Substitutions in a nanobody directed at a Vibrio DUF2513 protein

The target was a DUF2513 domain-containing protein from Vibrio, possibly just one domain of it. The site consisted of a helical face and the loop that follows it.

Target sequence: MKRDMALIRRLLLSIEKHPDRISGFNFENYKPEDINYHVALLIDAGLLEGDYVRSHSSSSMAPARFVITSMTWAGHEFLDNLRQEDVWNVIKTKFKDDSVATVIAVAKDLAANFAKKKLKGLMDENEP

Starting nanobody (VHH): QVQLVESGGGLVQAGDSLTLSCAASGRTSSVQAYGWFRQHPGKEREFVASIYDFDGITYYADSVKGRFTISRDDVKNMVYLQMNSLKPEDTAVYYCAALRGPISSKKAENYNYWGQGTQVTVSS

Predicted structure:
């Protein structure tokens, strides 16, 4: 199954708002198999705390079921960078096919770069 | 607990515009999405529009696409339904609803909290 960064971002945003354990998602225009695959990916990447079960009798890469108990510290850091519109615009257009590890690093660097540009602009506004 | 209060309904003529408002209060921080539903006389509630609170993504029933717009004001905790080019077929009681679960926003049975409804009547 191909990784979908838009779905990853949406899952993280939804999980952040949900106060309880999550054992299922059902979003419009996403197949359950695609959702379950991405949940497993995020748990394996250390962005979510949780567990999942694969069926040995299935040819699907997606887990049969899962539970998410929380977002990890790394998950929160990634989401904080990924939610920023300027960072997300670059990720979704220029890094859509990259690994999650690569996107995590790129999102952090982009967020830092945009913060530097913002700070420089504020300092220039105060020039005599 | 989430309380929802609709306003802005009334009697209008075909072709007119009307804005419905929904004031949300209580534990709104965990709301995933807000929706508008409507109920025609003698029929089940049907989906009109929804907006996910965390990313602003919206969905519309085919019958209202291009005419209705859902929007959210996070500061005022308000949800709006802008209804343009109204038709007699739009006559219904309109309900605001709030969804807590990470599930489809298009199904009435998924929503946890409901307002009392506001009547919209469109005369020909």
């Amino acid at each position: 199954m191909k990784r979908d960064m838009a779905l990853i971002r949406r899952l993280l945003l939804s999980i952040e708002k949900h106060p309880d354990r999550i054992s299922g998602f059902n979003f419009e225009n996403y197949k359950p198999e695609d959702i379950n695959y991405h949940v497993a990916l995020l748990i394996d990447a250390g962005l979510l705390e949780g567990d999942y079960v694969r069926s040995h009798s299935s040819s699907s890469m997606a887990p049969a079921r899962f539970v998410i108990t929380s977002m990890t510290w790394a998950g929160h850091e990634f989401l904080d960078n990924l939610r920023q519109e300027d960072v997300w615009n670059v990720i979704k257009t220029k890094f859509k096919d990259d690994s999650v590890a690569t996107v995590i690093a790129v999102a952090k660097d982009l967020a830092a770069n945009f913060a530097k540009k913002k700070l420089k602009g504020l300092m220039d506004e105060n020039e005599p | 607990q989430v309380q929802l209060v609709e306003s802005g309904g009334g009697l209008v003529q075909a072709g007119d515009s009307l804005t419905l408002s929904c004031a949300a209060s209580g534990r709104t921080s965990s709301v995933q999405a807000y929706g508008w539903f409507r109920q025609h006389p003698g029929k089940e509630r049907e989906f009109v529009a929804s907006i996910y609170d965390f990313d602003g993504i919206t969905y519309y029933a085919d019958s209202v696409k291009g005419r209705f717009t859902i929007s959210r004001d996070d500061v005022k905790n308000m949800v709006y339904l802008q209804m343009n080019s109204l038709k007699p077929e739009d006559t219904a009681v309109y309900y605001c609803a709030a969804l807590r679960g990470p599930i489809s926003s298009k199904k009435a049975e998924n929503y946890n909290y409901w307002g009392q409804g506001t009547q919209v009547t469109v005369s020909s």

All structures and binding outcomes here were predicted by computation; none was measured. Numbering runs sequentially along each chain rather than by an antibody scheme.

The target's helix presented Arg10, Leu13, Ser14 and Lys17, and its loop ran from His18 to Asn29. The nanobody's CDR1 lay by Ser14, Lys17 and Pro19. In CDR2, Asp53 and Asp55 formed salt bridges with the target's Lys17 and Arg10, respectively, while CDR3 followed the loop to Glu28. Each mutant was made from, and compared with, the best design so far, called the working design.

1. For p.Phe54Leu + p.Ser104Asn, the predicted effect was strongly negative. The mutant could not be placed reliably on the target. In CDR2, Phe54 had rested against the target's Arg10, Leu13, Ser14 and Lys17, while Ser104 in CDR3 had hydrogen-bonded to Asn26 and Glu28. Leucine may have covered the helix less well than an aromatic ring, but either substitution could have been responsible.

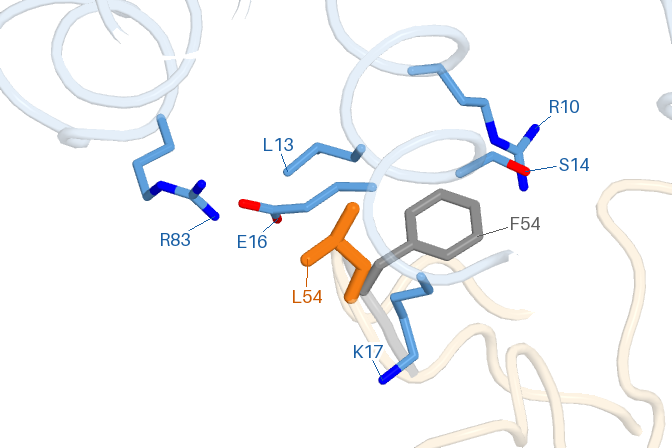
The p.Phe54Leu substitution laid onto the earlier pose, with the old side chain gray, the new one orange and target residues, including Arg10, Leu13, Ser14 and Lys17, blue. Throughout, dashed lines are the polar contacts of just the one model drawn; the description keeps to bonds found in a majority of the models.

2. With p.Lys106Thr, computed binding went up. Like the lysine, this CDR3 threonine lay against the target's Glu28 and hydrogen-bonded to it through the backbone, so a positive charge appeared unnecessary. The nanobody's Tyr52 gained packing with Glu28, and Phe54 with Phe27, suggesting that the shorter side chain let CDR2 settle closer. This became the working design.

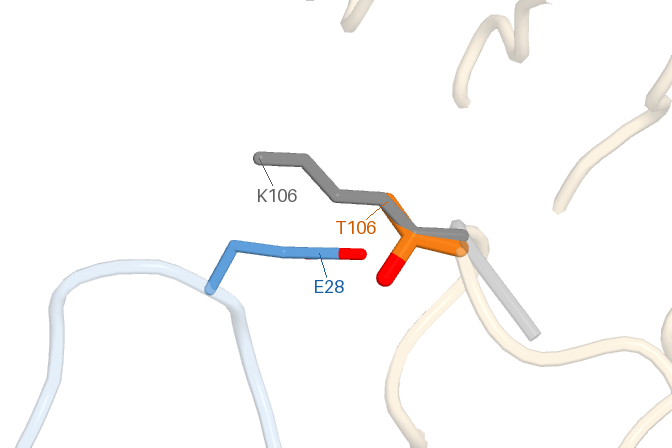
The p.Lys106Thr substitution beside the target's Glu28.

3. The substitution p.Ser104Glu was expected to hurt badly. No dependable binding mode emerged. Serine had hydrogen-bonded to the target's Glu28, and a carboxylate might have been repelled there, although without a pose that remained a guess.

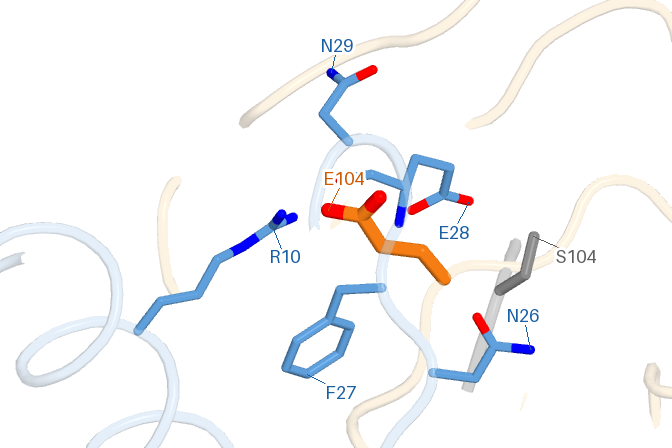
The p.Ser104Glu substitution laid onto the earlier pose, near the target's Asn26, Phe27 and Glu28.

4. Computed binding fell sharply with p.Tyr52Asp + p.Gly101Ala. The placement of the nanobody became uncertain. Tyr52 in CDR2 had contacted the target's Arg10, Phe27 and Glu28, hydrogen-bonding to the last, whereas Gly101 in CDR3 had only grazed His18. Trading the ring for a short acid near Glu28 seemed the likelier cause, though it was not tested alone.

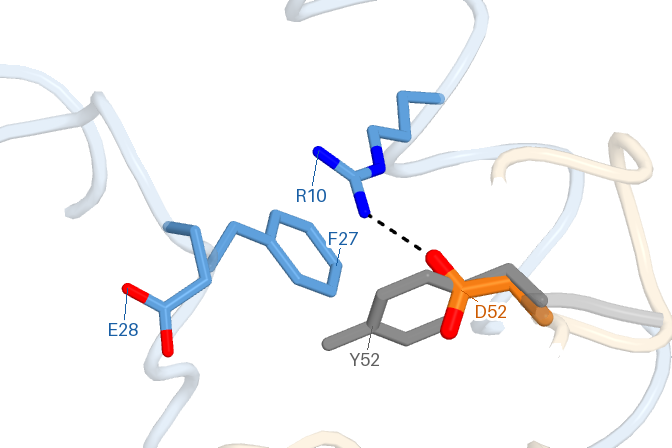
The p.Tyr52Asp substitution among the target's Arg10, Phe27 and Glu28.

5. The predicted effect of p.Ile103Asn + p.Ser104Glu was positive. Asn103 gave up most of isoleucine's contact with the target's Asn26. Glu104 lost serine's hydrogen bond to Glu28, but kept the backbone bond to Asn26 and lay along Asn26, Phe27 and Glu28. Since the same glutamate had fared poorly in mutant 3, its effect depended on its neighbor, and charge repulsion alone could not explain that result. Perhaps asparagine freed the loop to accommodate it. Both substitutions entered the working design.

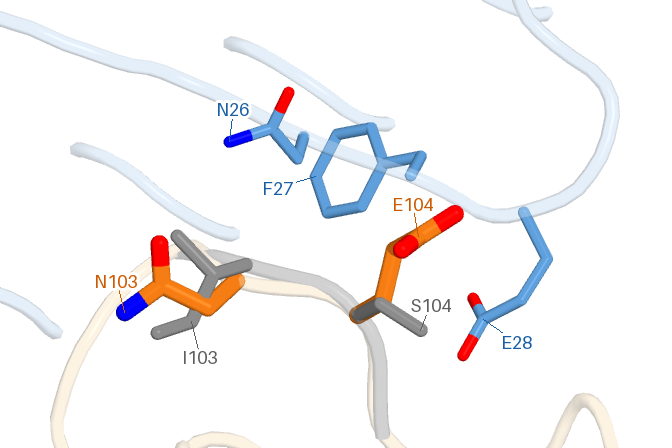
The p.Ile103Asn + p.Ser104Glu pair alongside the target's Asn26, Phe27 and Glu28.

6. For p.Val31Thr + p.Gln32Tyr, computed binding went down steeply. In CDR1, Thr31 gained a backbone hydrogen bond to the target's Lys17, which valine had only brushed. Tyr32 kept glutamine's bond to the Ser14 backbone and spread onto Lys17 and His18, but lost the other hydrogen bond to Ser14. The nanobody's Arg100 also lost its backbone bond to His18. The added packing apparently did not replace those polar contacts.

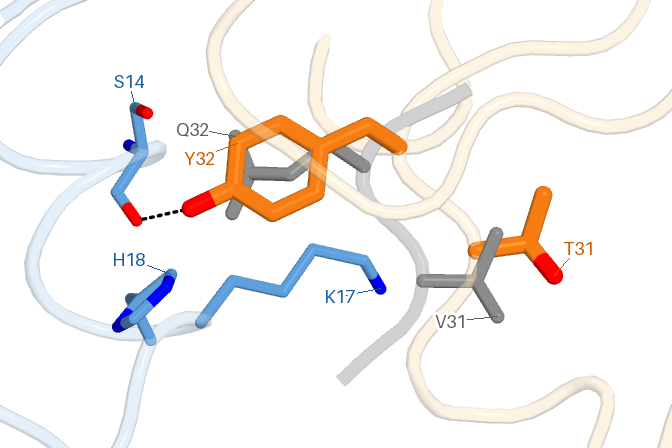
The p.Val31Thr + p.Gln32Tyr pair by the target's Ser14, Lys17 and His18.

7. The combination p.Gln32Tyr + p.Tyr52Asp had a strongly negative predicted effect. It yielded no trustworthy pose. It replaced both the glutamine that bonded to the target's Ser14 and the tyrosine that met Phe27 and Glu28, plausibly loosening the hold on helix and loop together.

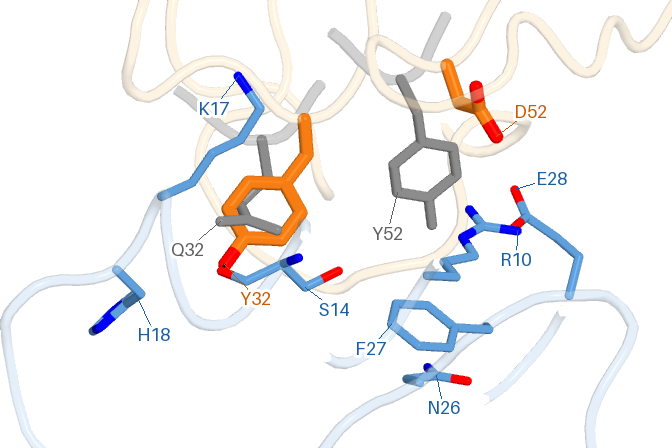
The p.Gln32Tyr + p.Tyr52Asp pair, with target residues including Ser14, Lys17, Phe27 and Glu28.

8. Together, p.Ser29Ile + p.Ser105Tyr were expected to hurt considerably. The complex could not be modelled with confidence. Ser29 in CDR1 had bonded to the target's Lys17 through its backbone, and Ser105 in CDR3 to Glu28 through both backbone and side chain. Tyrosine probably could not reproduce that short-range grip, but isoleucine might also have disturbed CDR1.

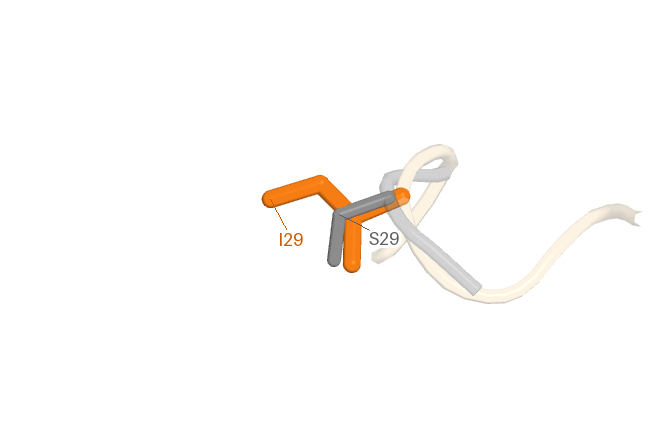
The p.Ser29Ile substitution laid onto the earlier pose, with no target residue close enough to draw.

9. With p.Ile57Glu + p.Glu109Pro, computed binding dropped a long way. Glu57 in CDR2 turned isoleucine's packing with the target's Arg10 into a salt bridge. The nanobody's Glu104 also paired with Arg10, and CDR3 gained backbone bonds to His18 and Glu28. However, its Tyr52 lost the Phe27 contact and the Glu28 hydrogen bond, and Gln32 lost its bond to the Ser14 backbone. Position 109 made no lasting target contact either way, though proline could have reshaped CDR3. The new salt bridges seemed to come at the cost of more valuable contacts.

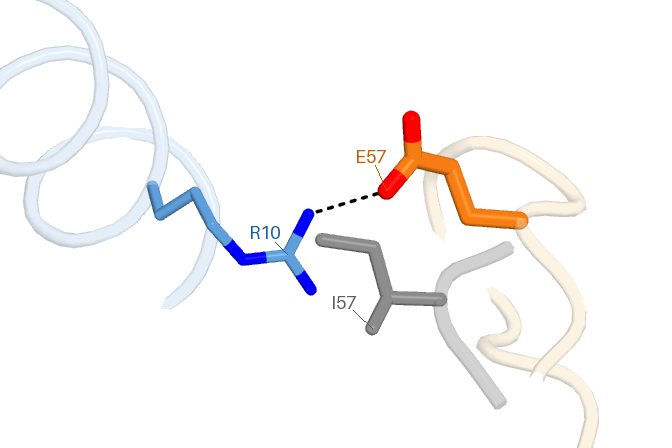
The p.Ile57Glu substitution next to the target's Arg10.

10. The pair p.Arg100Gly + p.Gly101Tyr was expected to help. Gly100 lost arginine's backbone hydrogen bond to the target's His18, and the nanobody's Pro102 lost its backbone bond to Asn26. In exchange, Tyr101 rested against His18, which glycine had scarcely reached. Contact between the rings may have outweighed the losses, with the new glycine lending flexibility, but the contributions were not separated. The pair was carried into the working design.

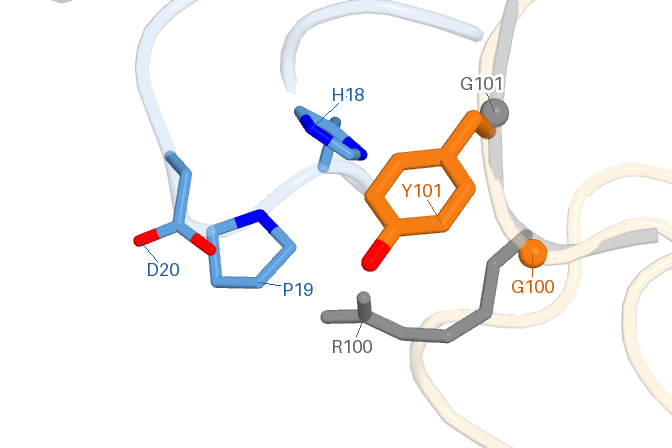
The p.Arg100Gly + p.Gly101Tyr pair near the target's His18, Pro19 and Asp20.

11. For p.Glu104Ser + p.Thr106Arg, the predicted effect was negative. Ser104 recovered hydrogen bonds to the target's Asn26 and Glu28 but gave up glutamate's broader packing. Arg106 made the same Glu28 contacts as threonine, with no salt bridge. Both changes moved back toward the starting chemistry, and either could have undone an earlier gain.

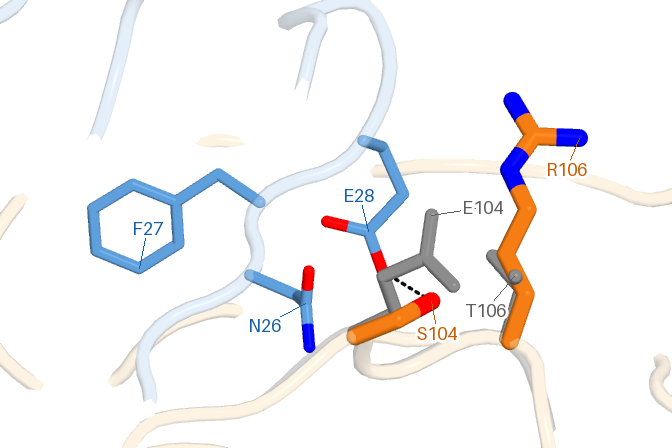
The p.Glu104Ser + p.Thr106Arg pair beside the target's Asn26, Phe27 and Glu28.

12. Computed binding went far down with p.Val31Asp + p.Thr106His. The pose shifted, leaving Asp31 without a stable contact and His106 only skimming the target's Glu28, without threonine's backbone bond. In CDR1, Ser29 lost its bond to Lys17, and Gln32 lost its packing with Ser14 and its bond to that residue's backbone. Both ends of the interface suffered, so neither substitution could be singled out.

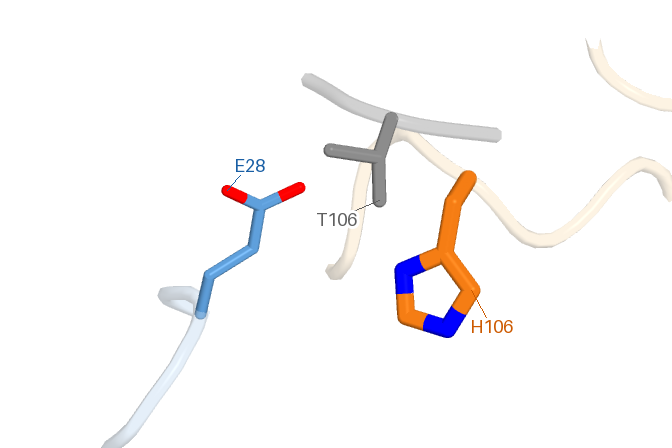
The p.Thr106His substitution with the target's Glu28.

13. The predicted effect of p.Ser29Thr + p.Val31Pro was markedly negative. Ser29's backbone bond to the target's Lys17 disappeared, as did Val31's faint contact with it, and neither replacement engaged the target consistently. A branched residue and a rigid proline so close together may have changed the path of CDR1.

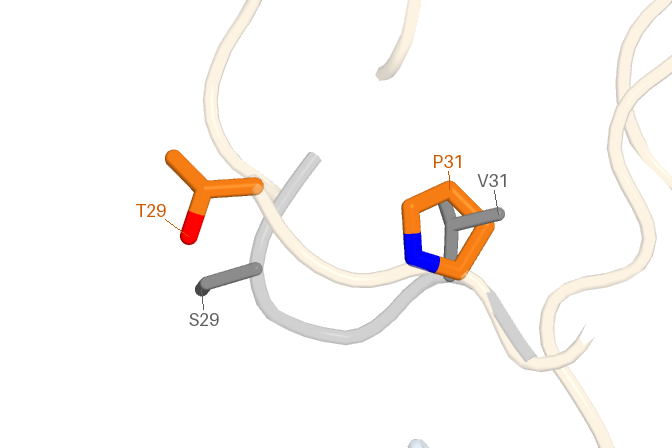
The p.Ser29Thr + p.Val31Pro pair, with the old binder laid onto the new pose and no target residue close enough to draw.

14. On its own, p.Gln32Tyr was expected to hurt greatly. The ring lay across the target's Ser14, Lys17 and His18 and bonded to the His18 backbone, but glutamine's hydrogen bonds to Ser14 were gone. The nanobody's Val31 gained a backbone bond to Lys17 and Tyr52 touched Arg10, while Pro102 left Ile22. This isolated the substitution seen in mutants 6 and 7, and suggested that the fit of glutamine's amide to Ser14 mattered more than bulk.

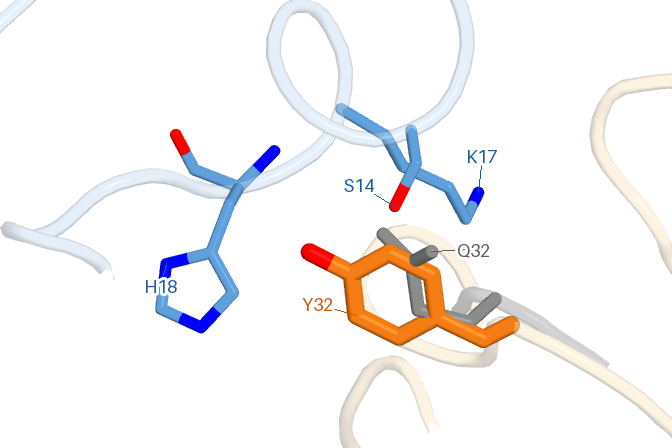
The p.Gln32Tyr substitution against the target's Ser14, Lys17 and His18.

15. For p.Val31Thr + p.Gln32Leu, computed binding went down heavily. Thr31, like valine, only grazed the target's Lys17. Leu32 contacted Ser14 and Lys17, but its side chain could form no hydrogen bonds. That again pointed to the amide, although a contribution from threonine was not excluded.

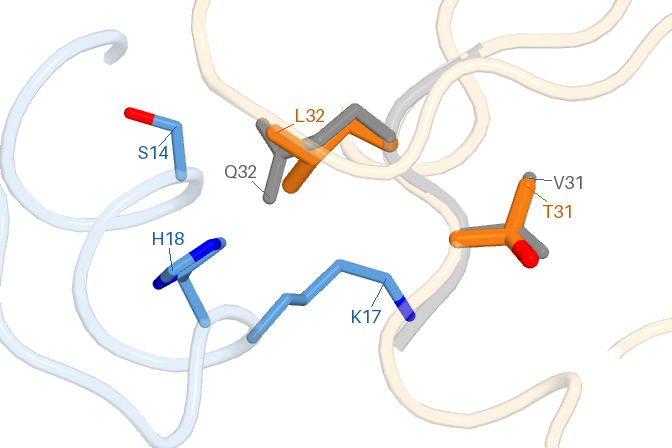
The p.Val31Thr + p.Gln32Leu pair near the target's Ser14, Lys17 and His18.

16. With p.Thr106Ser, computed binding was essentially unchanged. Serine kept the backbone hydrogen bond to the target's Glu28 and lost threonine's packing, implying that the methyl group added little. The working design retained threonine.

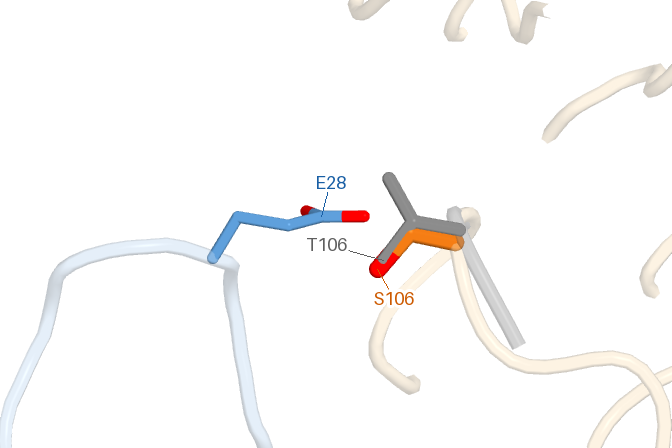
The p.Thr106Ser substitution beside the target's Glu28.

The best design overall was mutant 10, carrying p.Arg100Gly + p.Gly101Tyr + p.Ile103Asn + p.Ser104Glu + p.Lys106Thr, all in CDR3. Its predicted binding was far better than that of the starting nanobody, and its interface was modelled with confidence.

Final nanobody: QVQLVESGGGLVQAGDSLTLSCAASGRTSSVQAYGWFRQHPGKEREFVASIYDFDGITYYADSVKGRFTISRDDVKNMVYLQMNSLKPEDTAVYYCAALGYPNESTKAENYNYWGQGTQVTVSS

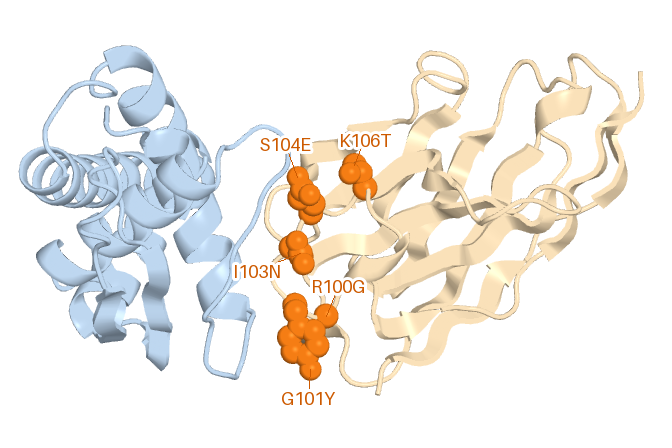
The whole final complex, with the target pale blue, the nanobody pale orange and side chains that differ from the start as orange spheres.

Along the target's helix, the predictions favored keeping the nanobody's Gln32 hydrogen-bonded to Ser14 and the backbone of its Ser29 bonded to Lys17. The aromatic Phe54 bridged Leu13, Ser14 and Lys17 to Phe27, and Tyr52 met Phe27 and Glu28, though neither ring was replaced alone. Asp53 and Asp55 supplied negative charge for Lys17 and Arg10 but were never varied.

Along the target's loop, the predictions favored a nanobody tyrosine at 101 against His18, introduced with glycine at 100, and glutamate at 104 along Asn26 to Glu28, with asparagine rather than isoleucine at 103. Near the target's Glu28, they favored small hydroxyl side chains: serine at 105 and threonine or serine at 106. They argued against trading Gln32 for a bulky or nonpolar residue, disturbing the CDR1 backbone, or adding salt bridges at the expense of the Tyr52 and Gln32 contacts.